Researcher: The target is a bacterial polyketide cyclase.

Target sequence: MAKNCADIRFYDNKKPELENGVRFYFKTFGFPVEAQVVEFVPPMEGKPARLAWHGWSGEENTTQRLDVHHAWLLEDLSSNRVRILTQETQNGVPAKELANTRPNPMLNGHQAWLDGLVEAATK

Starting binder: QEPLTEEEKEFLRRGKKNPDLIAPLEKDVPKLPNEAKKLFKALSTKKGPEEVAEASGLKDFPQ

Modeller: Every structure and outcome here is a computed prediction, not a measurement.

Researcher: The first binder variant changes glycine 15 to glutamine, valine 29 to tryptophan, lysine 31 to histidine and alanine 36 to lysine. Val29, in the binder's strand, pairs backbones with target Val82 and touches Val118; the others only graze the target. Is binding tightened or loosened?

Modeller: Loosened, the prediction suggests, and no reliable pose emerges. Tryptophan may crowd the paired strands, but any of the four could be responsible.

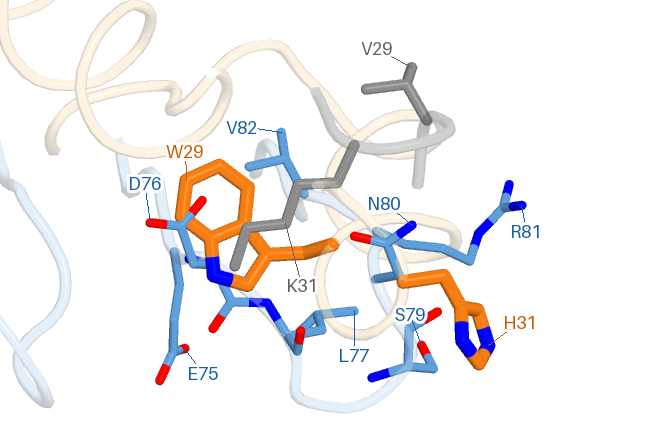
Valine 29 to tryptophan and lysine 31 to histidine, overlaid on the earlier pose near target Arg81 and Val82, with old side chains gray, new ones orange and target residues blue. Throughout, dashed lines are the polar contacts of just the one model drawn; only those that persist from model to model count as bonds in the text.

Researcher: Binder Asp60, in a loop, brushes target Asn4 and Phe29. Does changing aspartate 60 to proline lose affinity?

Modeller: No, predicted affinity is preserved. Proline touches target Ala2, apparently exchanging one marginal contact for another.

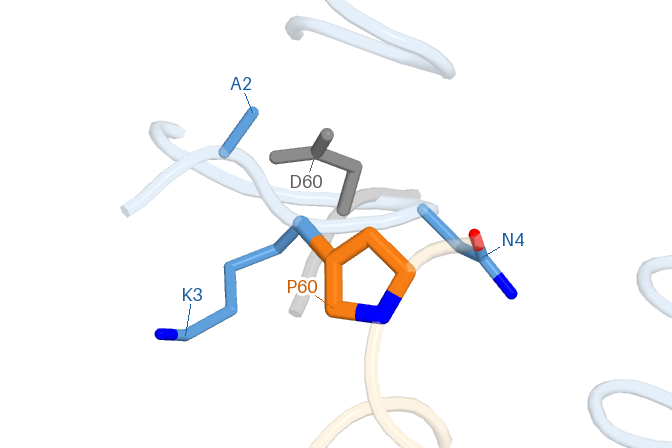
Aspartate 60 to proline, beside target Ala2, Lys3 and Asn4.

Researcher: In the binder's first helix, Glu7 forms a salt bridge with target Arg50, and Phe11 covers target Ala71, Leu73 and Leu85. Would glutamate 7 to glutamine with phenylalanine 11 to valine help engagement?

Modeller: No, they are expected to hinder it, and the pose becomes uncertain. Lost charge, reduced bulk or valine's poor fit in helices could each contribute.

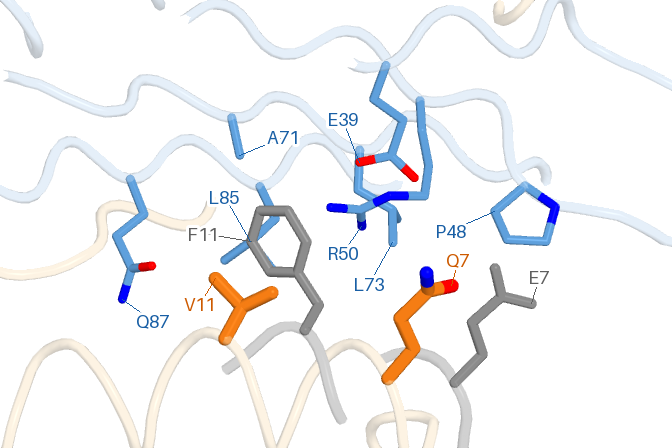
Glutamate 7 to glutamine and phenylalanine 11 to valine, near target Arg50, Leu73 and Leu85.

Researcher: In the second helix, Leu43 nestles against target Trp72, Leu74, Trp113 and Leu117, while Ser44 pairs backbones with target Leu18. Do leucine 43 to arginine and serine 44 to glutamate weaken binding?

Modeller: Yes, as modelled, leaving no dependable pose. Burying arginine among hydrophobic residues is a plausible cause, though it isn't tested alone.

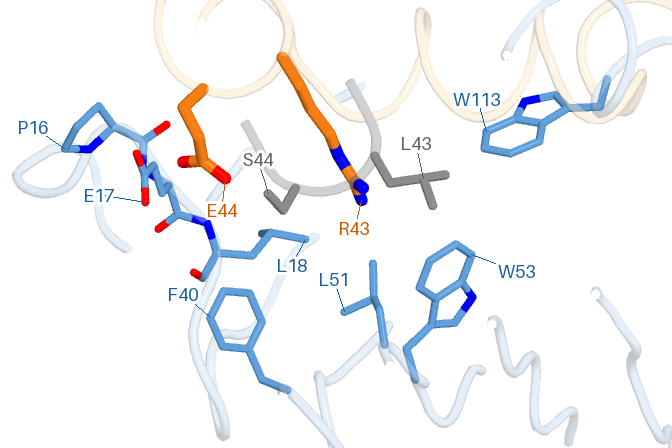
Leucine 43 to arginine and serine 44 to glutamate, overlaid on the earlier pose near target Leu18 and Trp113.

Researcher: Binder Leu12 skims target Leu85 and Gln87. Weaker or stronger with leucine 12 to histidine?

Modeller: Neither, by prediction. Histidine rests against target Leu85 while binder Glu7 loses its salt bridge, perhaps an even trade.

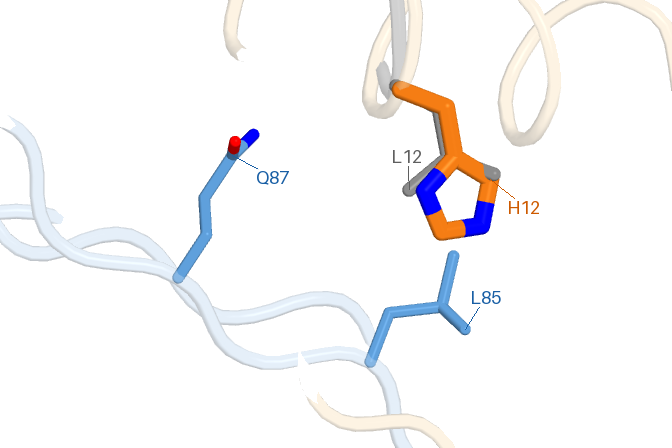
Leucine 12 to histidine, beside target Leu85 and Gln87.

Researcher: Take asparagine 18 to threonine, leucine 21 to serine, serine 56 to tryptophan and proline 62 to tryptophan. The first two old residues touch target Thr89, Ser56 hydrogen-bonds to target Ala112 and Gly116, and Pro62 grazes target Trp113. Is binding unchanged?

Modeller: Yes, computed binding is about the same. Trp56 reaches target Phe24, Trp53 and Trp113, and Trp62 meets target Phe29. Contacts lost by binder Asp20 and Val52 may offset those gains.

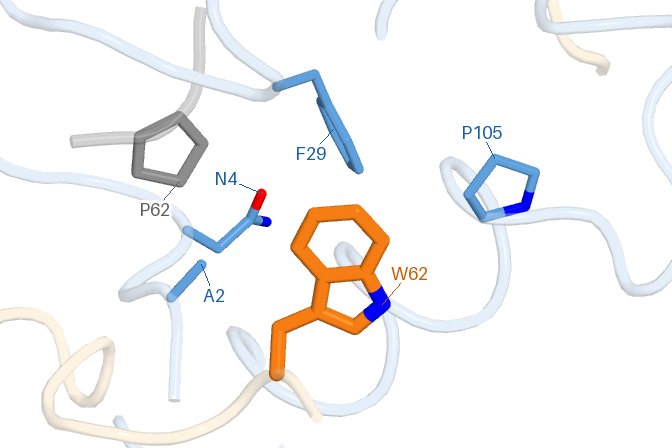
Proline 62 to tryptophan, near target Phe29 and Pro105.

Researcher: Next come glutamate 10 to arginine, phenylalanine 11 to leucine, leucine 25 to phenylalanine and valine 29 to alanine. Glu10 bridges to target Arg50, Phe11 covers target Leu73, and Leu25 and Val29 pair with target Thr86 and Val82. Tightened or loosened?

Modeller: Seemingly neither, in the prediction. Arg10 and Ala29 make little contact, Leu11 makes a backbone hydrogen bond with target Arg50, and Phe25 touches target Thr86 and Gln87. Binder Lys16 gains contacts, but the tolerance isn't clearly explained.

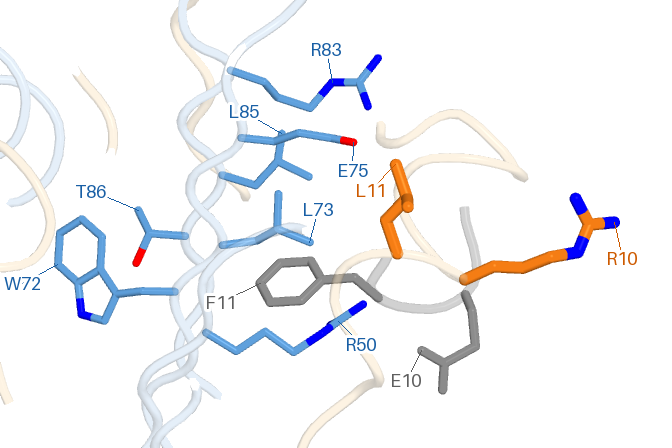
Glutamate 10 to arginine and phenylalanine 11 to leucine, near target Arg50 and Leu73.

Researcher: Does leucine 43 to valine alone, beside target Trp72 and Trp113, lose affinity?

Modeller: No, predicted affinity holds, although the pose is unreliable. A smaller hydrophobic side chain may be tolerable there.

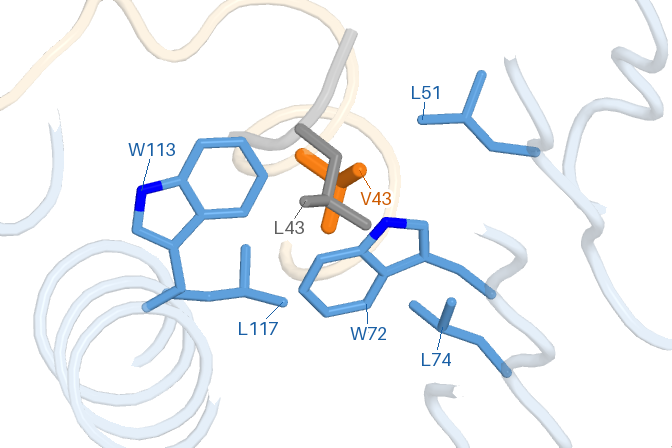
Leucine 43 to valine, among target Trp72, Trp113 and Leu117.

Researcher: Pro49, in the binder's third helix, scarcely reaches target Ile8. Would you expect proline 49 to arginine to help?

Modeller: Yes, a large gain is predicted, and this variant replaces the start as the incumbent. Arginine lies against target Ile8 and Trp53 without a salt bridge, so its long hydrocarbon stem may matter more than its charge. Removing proline might also steady the helix.

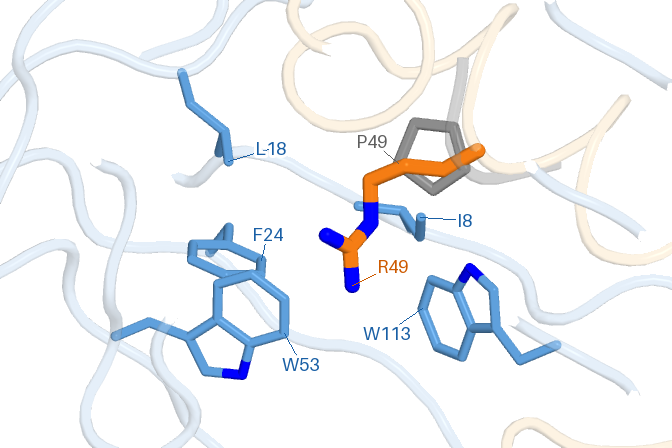
Proline 49 to arginine, near target Ile8 and Trp53.

Researcher: Binder Pro24 brushes target Thr86 and Gln87; binder Leu39 sits among target Leu74, Val82, Ile84, Leu117 and Ala121. Do proline 24 to threonine and leucine 39 to threonine weaken binding?

Modeller: Yes, modelled binding falls and the pose shifts. Thr24 hydrogen-bonds to target Gln87, but Thr39 loses target Val82 and Ala121. A small polar residue probably suits that greasy patch poorly, though the mutations aren't separated.

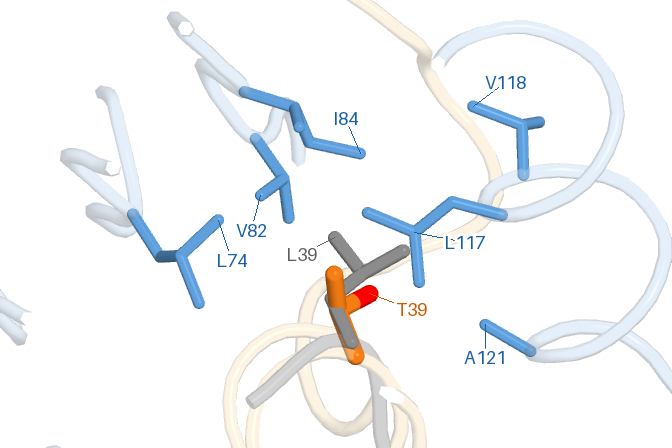
Leucine 39 to threonine, among target Val82, Ile84 and Leu117.

Researcher: Glu35 of the binder grazes target Asp76 and Val82, and Leu43 now contacts target Leu51, Trp72, Trp113 and Leu117. Weaker or stronger with glutamate 35 to arginine and leucine 43 to phenylalanine?

Modeller: Much weaker, by prediction. Arg35 finds no lasting partner, and Phe43 exchanges target Trp113 for Trp53. The ring may be too bulky, but the arginine could share the blame.

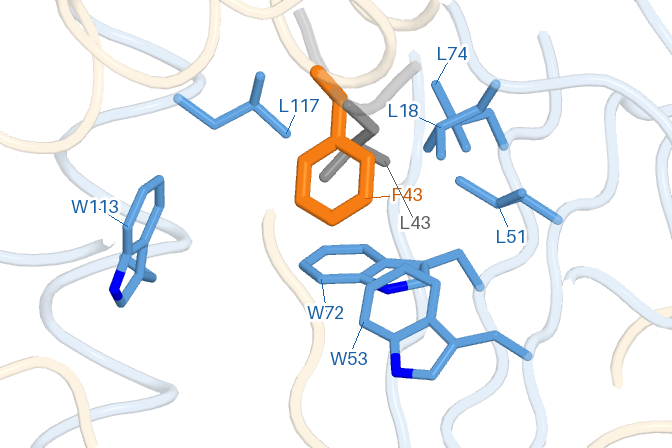
Leucine 43 to phenylalanine, among target Trp53, Trp72 and Trp113.

Researcher: Binder Lys31 now lies along target Asp76, Asn80, Arg81 and Val82, while Asp60 hydrogen-bonds to the target backbone at Phe29 and Gly30. Do lysine 31 to asparagine and aspartate 60 to phenylalanine leave binding unchanged?

Modeller: No, computed binding goes down. Asn31 keeps only a backbone bond to target Asn80, and Phe60 touches target Thr28, Phe29 and Gly109 without aspartate's hydrogen bonds. Either loss could matter.

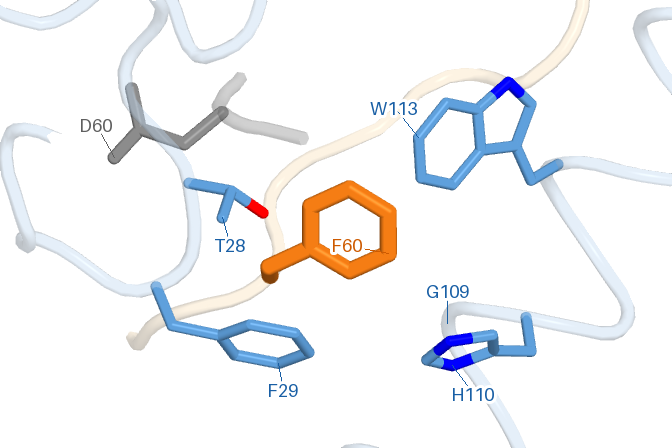
Aspartate 60 to phenylalanine, near target Thr28, Phe29 and Gly109.

Researcher: Consider glutamate 35 to leucine with leucine 58 to valine. Glu35 hardly engages target Asp76 and Val82, and Leu58 touches target Ala112 and Trp113. Tightened or loosened?

Modeller: Tightened, as modelled, making this the incumbent. Leu35 meets target Val82 and Ala121, and Val58 meets target Gly109 and Ala112. Replacing an acid near target Asp76 with hydrophobic contact seems favorable, though neither mutation is isolated.

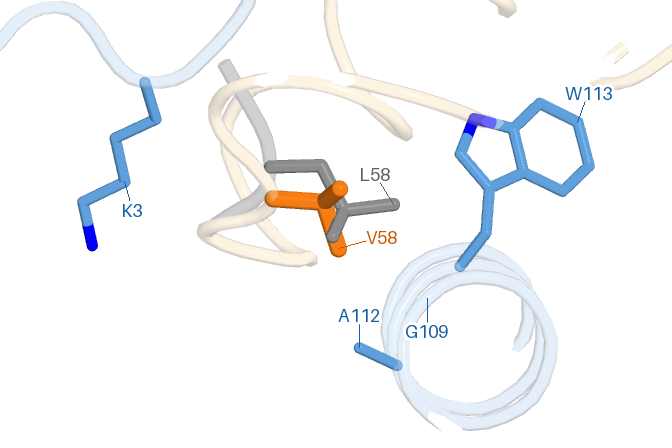
Leucine 58 to valine, near target Gly109, Ala112 and Trp113.

Researcher: In the binder's strand, Asp20 hydrogen-bonds to target Gln90, Asn91 and Gly92, and Ile22 touches target Gln87 and Thr89. Does aspartate 20 to threonine with isoleucine 22 to serine cost affinity?

Modeller: Yes, predicted affinity drops. Thr20 retains only target Ala95, and Ser22 makes little contact. Losing the hydrogen bonds may loosen this end of the strand.

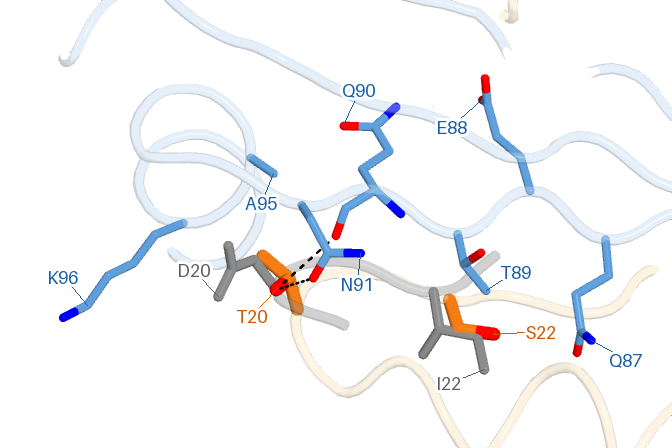
Aspartate 20 to threonine and isoleucine 22 to serine, near target Gln87, Gln90 and Ala95.

Researcher: Would phenylalanine 11 to methionine, serine 44 to tyrosine, phenylalanine 61 to leucine and glutamine 63 to tyrosine help? The old residues' target contacts include Trp72, Leu18, Trp113 and His70, respectively.

Modeller: No, they are expected to hinder engagement. Met11 loses target Trp72, Tyr44 adds target Glu17 and Phe40, and Leu61 and Tyr63 both touch target Cys5 and Trp113. These contacts don't single out a cause.

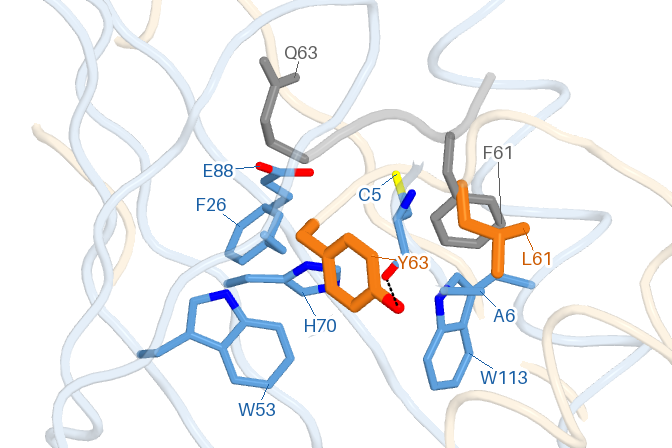
Phenylalanine 61 to leucine and glutamine 63 to tyrosine, near target Cys5, Phe26 and Trp113.

Researcher: Binder Ala23 pairs backbones with target Glu88. Does alanine 23 to isoleucine weaken binding?

Modeller: No, modelled binding looks unaffected. Isoleucine keeps the pairing and adds target Met106 and His110, suggesting the backbone matters most here.

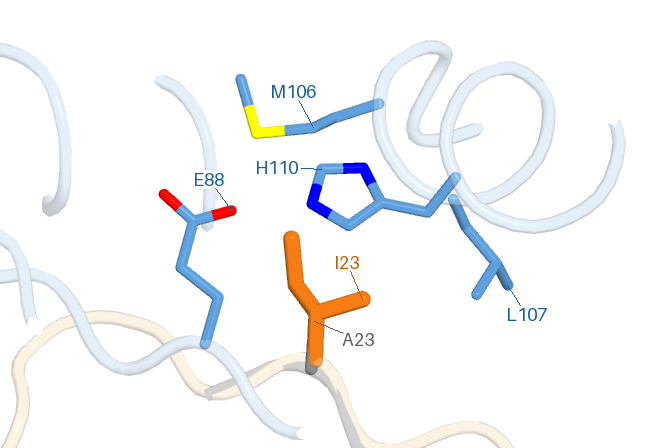
Alanine 23 to isoleucine, near target Glu88, Met106 and His110.

Researcher: Binder Ile22 lies over target Gln87 and Thr89. Weaker or stronger with isoleucine 22 to tyrosine?

Modeller: Neither, by prediction. Tyrosine keeps both contacts and hydrogen-bonds to that glutamine, but binder Asp20 loses its bond to target Asn91, possibly cancelling the gain.

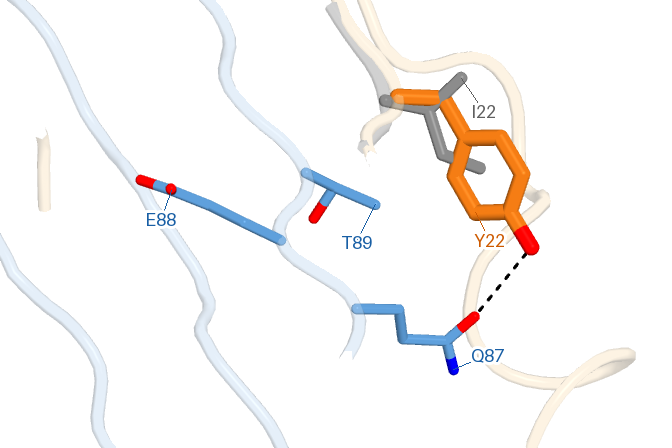
Isoleucine 22 to tyrosine, beside target Gln87 and Thr89.

Researcher: Take leucine 12 to tyrosine, isoleucine 22 to threonine, aspartate 28 to serine and glutamine 63 to phenylalanine. Leu12 and Ile22 contact target Gln87, Asp28 bridges to target Arg83, and Gln63 meets target Thr28 and His70. Is binding unchanged?

Modeller: No, predicted binding goes up, giving a new incumbent. Tyr12 rests on target Leu85 and Gln87, Thr22 makes slight contact, and Ser28 hydrogen-bonds to target Arg81. Phe63 settles among target Ile8, Leu18, Phe24, Trp53 and Trp113. Filling that hydrophobic pocket is a plausible reason, but the gain belongs to all four together.

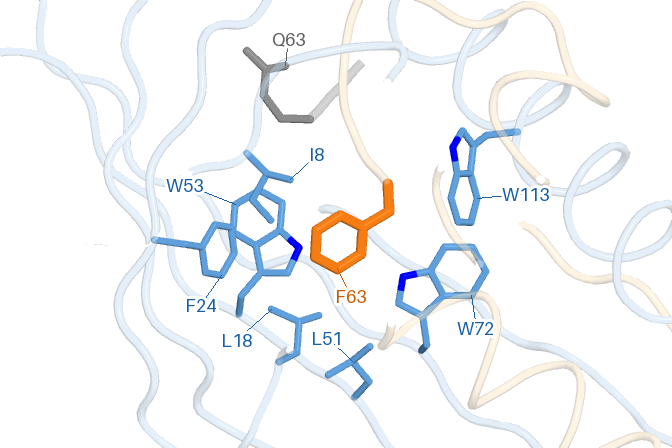
Glutamine 63 to phenylalanine, among target Phe24, Trp53 and Trp113.

Researcher: Which design is best overall?

Modeller: This incumbent, predicted to bind far better than the start. It carries Tyr12, Thr22, Ser28, Leu35, Arg49, Val58 and Phe63.

Final binder: QEPLTEEEKEFYRRGKKNPDLTAPLEKSVPKLPNLAKKLFKALSTKKGREEVAEASGVKDFPF

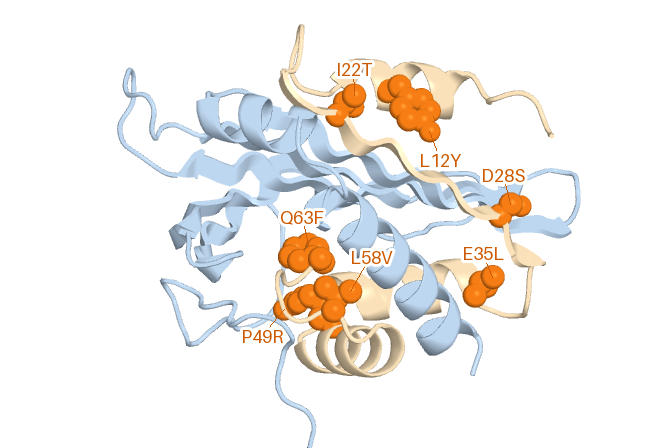
The final complex, with the target pale blue, the binder pale orange and side chains that differ from the start as orange spheres.

Researcher: What does this target want from a binder?

Modeller: The predictions favor a binder strand, from Asp20 to Val29, pairing with the target backbone between Val82 and Gln90. Aspartate at 20 looks worth keeping, as does lysine at 31, while 22 and 23 accept larger side chains without benefit. In the first helix, they favor retaining Glu7 opposite target Arg50 and a hydrophobic residue, most safely phenylalanine, at 11.

They also favor hydrophobic contact from binder Leu35, Leu39, Phe40 and Leu43, and side chains reaching toward target Ile8 and Trp53. There, arginine at 49 gives the only gain traced to a single mutation, and phenylalanine at 63 belongs to a favored combination.

Variants with a polar residue at 39, a charged or aromatic one at 43, or tryptophan at 29 are disfavored, although each carries other mutations too. Extra contacts alone often bring no predicted gain.